Student: The target is the DUSP domain of ubiquitin carboxyl-terminal hydrolase 20 from Pongo abelii: ALAKRRRIEIDTFIKLNKAFQAEESPGIIYCISMQWFREWEAFVKGKDNEPPGPIDNSRIAQVKGSGHVQLKQGADYGQISEETWTYLNSLYGGGPEIAIRQSV

The starting antibody Fv is: VH: QVQLQESGPGLVKPSETLSLTCTVSGFSDGPFSLHWVRQAPGKGLEWLGVIFHIERTRYNTPFTSRLTISVDTSKNQFSLKLSSVTAADTAVYYCARHSTSTLQHWGQGTLVTVSS VL: EIVLTQSPDFQSVTPKEKVTITCRASQSVNVNLHWYQQKPDQSPKLLIKHASILLSGIPSRFSGSGSGTDFTLTINSLEAEDAATYYCQQRYSSSLTFGQGTKLEIK

How does it sit?

Tutor: Every structure and mutation outcome here is computed rather than measured. Numbering is sequential along each chain. Binder residues carry HC or LC, for heavy or light chain, and unlabelled residues are the target's.

The HC loops cover the helix running from E82 to Y92. The LC loops meet P96, E97 and the strand residues I28, Y30, A99 and R101, while framework LC K49 forms a salt bridge with E82.

Student: What does LC A51->T do in CDR-L2?

Tutor: It ranks worse than the start, which remains the working design. Alanine grazes R101, whereas threonine makes no stable contact, and the hydrogen bonds from LC H50 to R101 and LC S94 to G94 disappear. A larger side chain may crowd this loop.

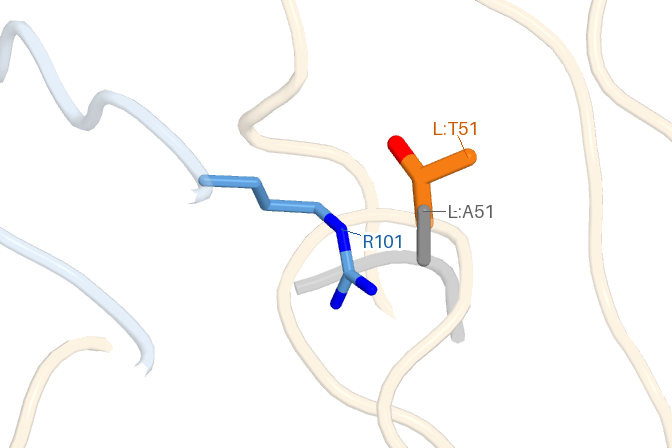
LC A51->T near R101, with the old side chain gray, the new one orange and the target blue. The close-ups each come from a single predicted structure, whose polar contacts are dashed; the description keeps to bonds found in a majority of the models.

Student: And HC F52->D with LC S93->Q?

Tutor: The pair is predicted to weaken binding greatly and is dropped. HC F52 in CDR-H2 rests on S90 and G93, and LC S93 in CDR-L3 brushes G94 and P96. The variant has no reliable pose. Trading an aromatic face for a charge could be costly, but neither mutation is isolated.

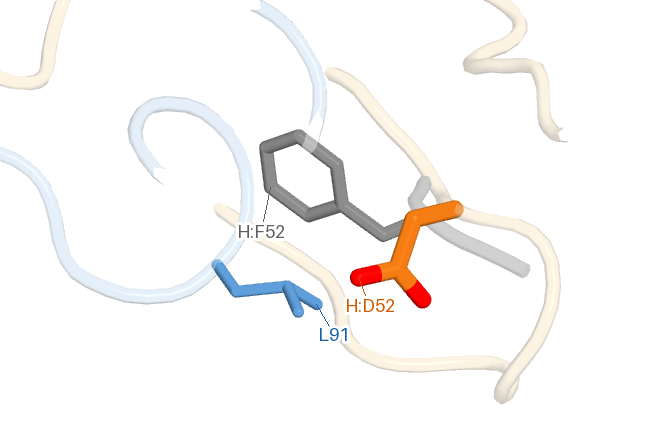
HC F52->D near target L91, with the old binder overlaid on the new pose.

Student: What about LC Y92->W in CDR-L3?

Tutor: It ranks worse, so tyrosine stays. Tyrosine lies against P96 and E97 and shares a backbone hydrogen bond with E97. Tryptophan keeps only P96, and LC N32 also loses its bond to E97. The larger ring perhaps displaces the backbone.

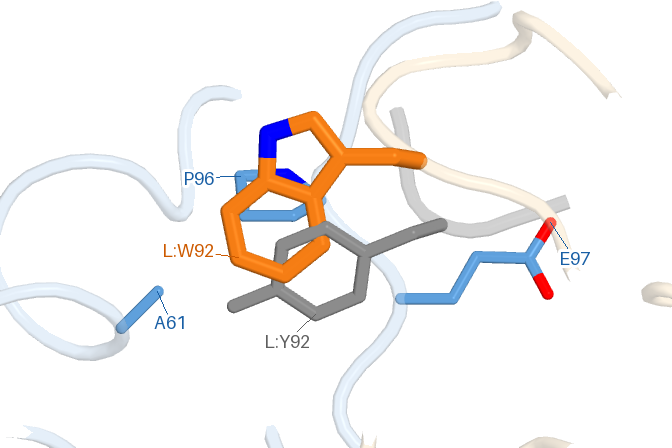
LC Y92->W with target A61, P96 and E97.

Student: How does HC F52->Y fare?

Tutor: It is predicted to strengthen binding and enters the working design. Both rings cover S90 and G93, but nearby HC I54 gains a backbone hydrogen bond with L91. The added hydroxyl has no evident partner, so the benefit may come from how the loop settles.

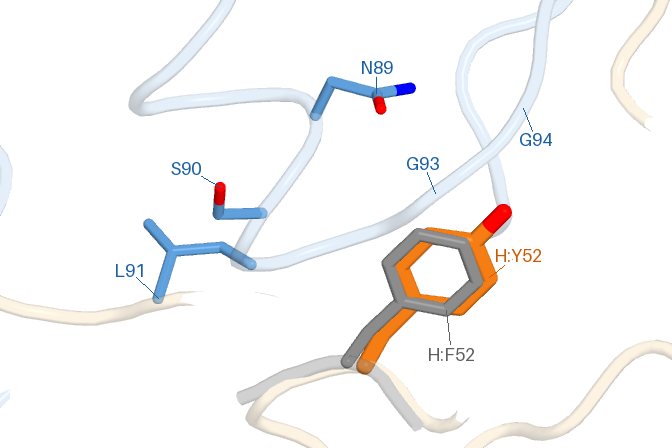
HC F52->Y with target N89, S90, L91, G93 and G94.

Student: What of HC R56->I with LC R91->H?

Tutor: The ranking is essentially unchanged, so neither is kept. In CDR-H2, isoleucine retains P54 but loses arginine's contact with G53 and bond to the Y92 backbone. In CDR-L3, histidine still touches E97, without the salt bridge or the hydrogen bond to N89. New bonds from HC T100 to T86 and HC S101 to E82 may compensate.

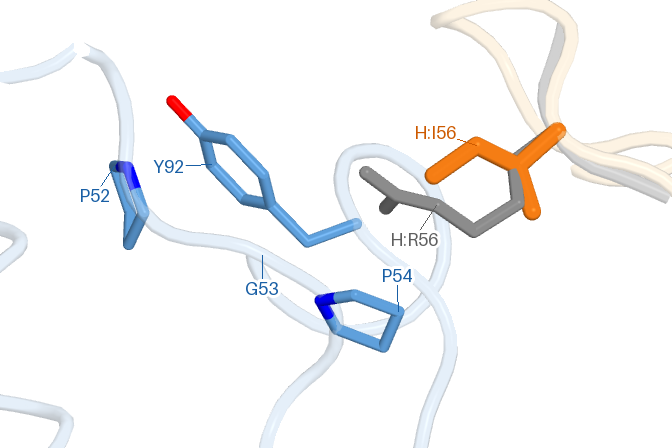
HC R56->I with target P52, G53, P54 and Y92.

Student: And HC S33->Q with LC A51->G?

Tutor: This variant ranks better, and both mutations carry forward. In CDR-H1, serine scarcely reaches S90, while the longer glutamine lies against it and hydrogen-bonds to N89 and S90. Glycine, like alanine, only skims R101. The contacts suggest glutamine helps, though the effects cannot be separated.

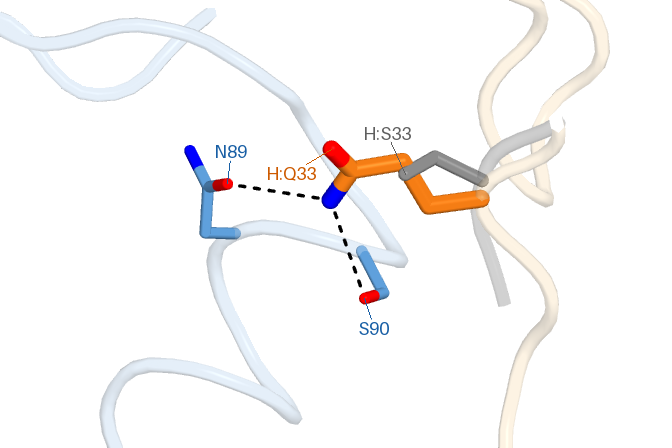
HC S33->Q with target N89 and S90.

Student: What happens with HC P31->L, LC G51->E and LC R91->Y?

Tutor: They rank far worse and are discarded. Leucine in CDR-H1 keeps proline's contacts with Y87, S90 and L91. Glutamate gains a salt bridge to R101, but LC V31 and LC G66 lose hold of that residue. Tyrosine gives up arginine's bonds to N89 and E97, and LC Y92 leaves P96. A new salt bridge need not improve the whole interface.

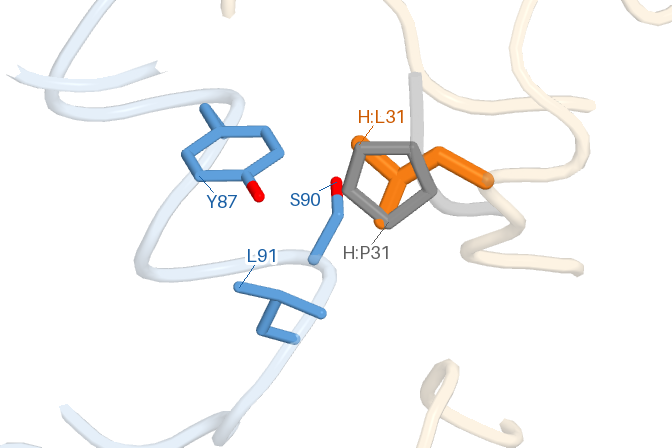
HC P31->L with target Y87, S90 and L91.

Student: And LC R91->H alone?

Tutor: It ranks slightly better and joins the working design. Histidine again stays against E97 while losing the salt bridge and the N89 bond, so the contacts do not explain the gain.

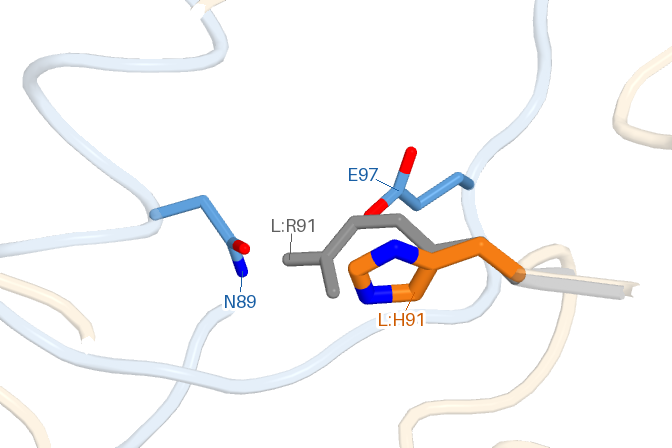
LC R91->H with target N89 and E97.

Student: How about HC Y52->R, HC H53->Y and HC R56->F, all in CDR-H2?

Tutor: Predicted binding weakens sharply, and none is kept. Arginine retains S90 and G93 and adds bonds to N89, while tyrosine preserves histidine's contacts with S90 and L91. Phenylalanine, however, exchanges G53, P54 and the Y92 bond for G93, and HC I54 loses L91. Those losses may outweigh the new bonds.

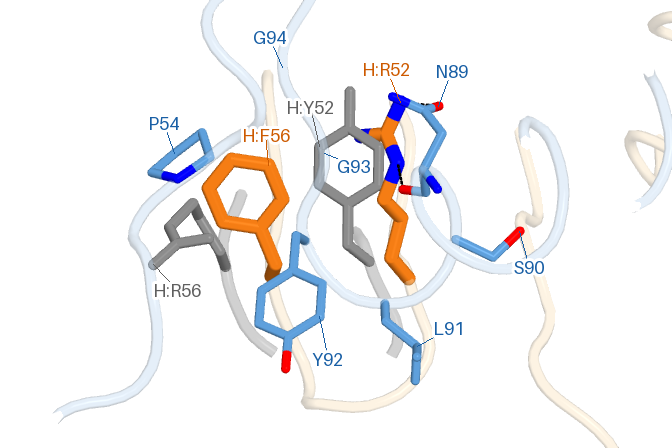
HC Y52->R and HC R56->F with target P54 and N89 through G94.

Student: What does LC N32->Y do in CDR-L1?

Tutor: It ranks far worse and is set aside. Asparagine sits against E97 and hydrogen-bonds to its backbone. With tyrosine the binder cannot be placed confidently, so a lack of room for the ring is only an inference.

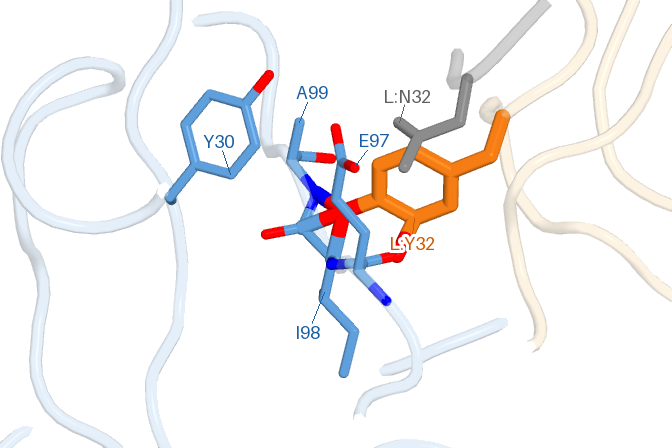
LC N32->Y with target Y30, E97, I98 and A99.

Student: And HC P31->M, HC H98->S and LC I53->V?

Tutor: Together they are predicted to weaken binding greatly, so the working design stands. Methionine keeps Y87 and S90 but loses L91. Serine in CDR-H3 loses histidine's contact with T86, and valine in CDR-L2 hardly reaches I28, where isoleucine rests. The HC H53 backbone bond to S90 also goes. Several losses of fit probably add up.

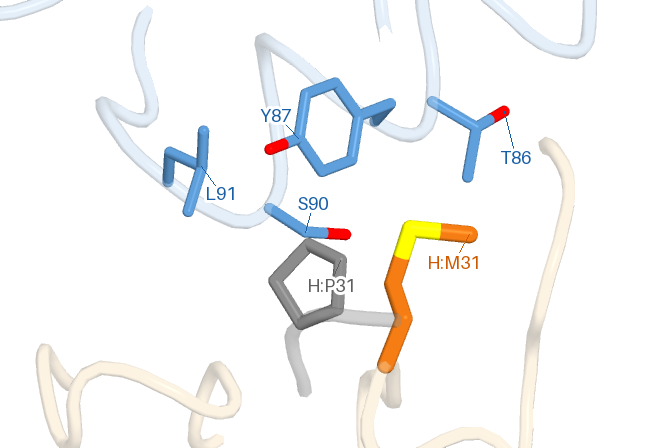
HC P31->M with target T86, Y87, S90 and L91.

Student: What about LC V31->E, LC S52->V and LC Y92->L?

Tutor: This variant ranks far worse and is not kept. Glutamate in CDR-L1 touches R101 but loses A99. Valine in CDR-L2 also touches R101, but lacks serine's hydroxyl to bond with it. Leucine keeps P96 and the backbone bond to E97, yet loses the ring's packing against E97. Any of these could contribute.

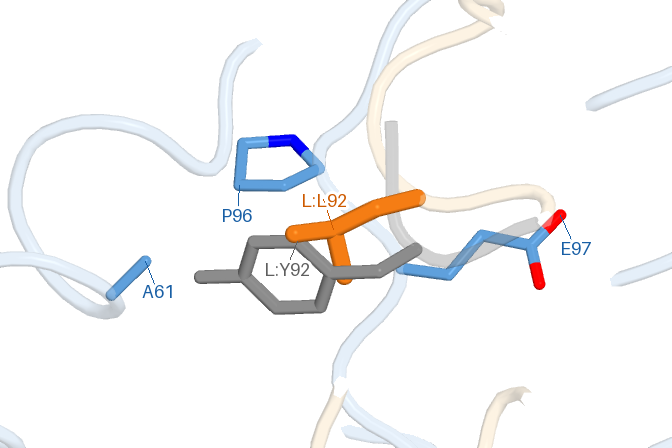
LC Y92->L with target A61, P96 and E97.

Student: How does LC Y92->G fare?

Tutor: It is predicted to weaken binding, so tyrosine remains. Glycine only brushes P96 and E97, and LC S94 loses its bond to G94. LC H91 gains a backbone bond with E97, apparently too little to replace the ring's packing.

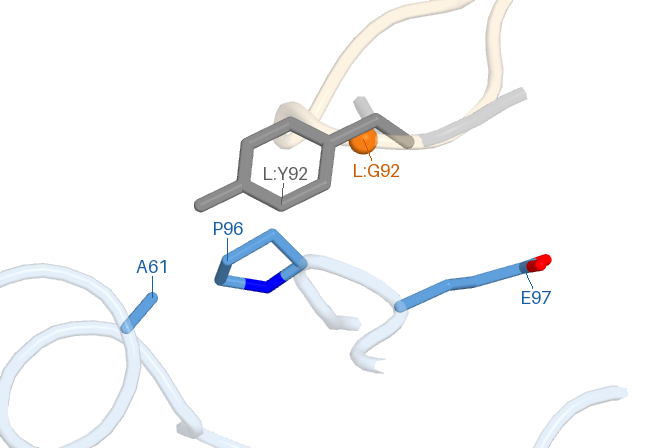
LC Y92->G with target A61, P96 and E97.

Student: And HC I54->L, HC T100->L and LC N32->I?

Tutor: They rank slightly better and are all kept. HC L54 retains packing with L91 and Y92 and reaches R5, though the backbone bond to L91 goes. In CDR-H3, HC L100 meets E83 where threonine meets E82. LC I32 stays against E97 without asparagine's hydrogen bond. HC Q33 also loses its S90 bond, and LC I53 leaves I28. Added nonpolar packing may narrowly outweigh these losses.

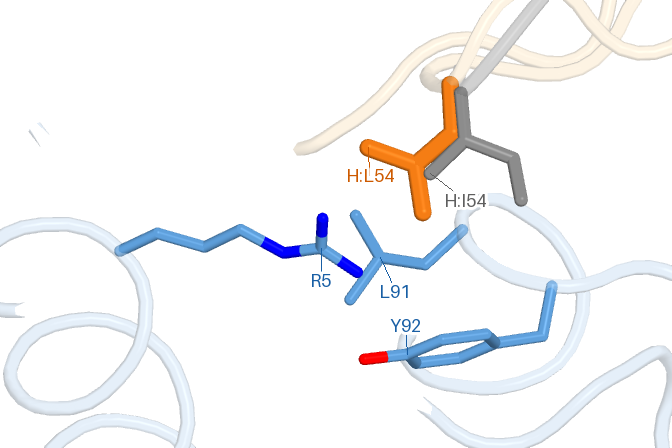
HC I54->L with target R5, L91 and Y92.

Student: Which design ranks best overall?

Tutor: This working design, which ranks far better than the start and has a confidently predicted interface. It carries HC S33->Q, HC F52->Y, HC I54->L, HC T100->L, LC N32->I, LC A51->G and LC R91->H: VH: QVQLQESGPGLVKPSETLSLTCTVSGFSDGPFQLHWVRQAPGKGLEWLGVIYHLERTRYNTPFTSRLTISVDTSKNQFSLKLSSVTAADTAVYYCARHSLSTLQHWGQGTLVTVSS VL: EIVLTQSPDFQSVTPKEKVTITCRASQSVNVILHWYQQKPDQSPKLLIKHGSILLSGIPSRFSGSGSGTDFTLTINSLEAEDAATYYCQQHYSSSLTFGQGTKLEIK

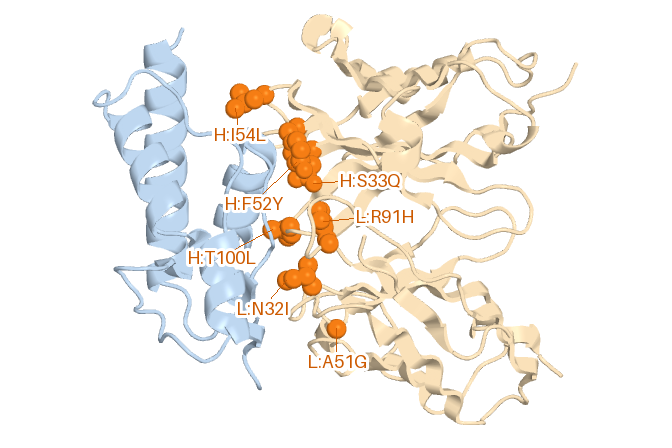
The final complex, with the target pale blue, the binder pale orange and side chains that differ from the start as orange spheres.

Student: So what does this target want from a binder?

Tutor: Along the helix, the predictions favor tyrosine at HC 52 over S90 and G93, supported by HC P31, the HC H53 backbone, HC R56 on P54 and HC H98 on T86. A long polar glutamine at HC 33 and leucines at HC 54 and HC 100 also suit it, though only as parts of combined changes.

Around P96 and E97, they favor tyrosine at LC 92 over tryptophan or glycine, a slight shift toward histidine at LC 91, and a medium-sized residue at LC 32. Near R101, they favor a tiny residue at LC 51 and, less certainly, a hydroxyl at LC 52.

The changes to avoid are a bulky ring at LC 32, extra bulk at LC 51 and probably a charge at HC 52. Close fit appears to count for more than added salt bridges or hydrogen bonds.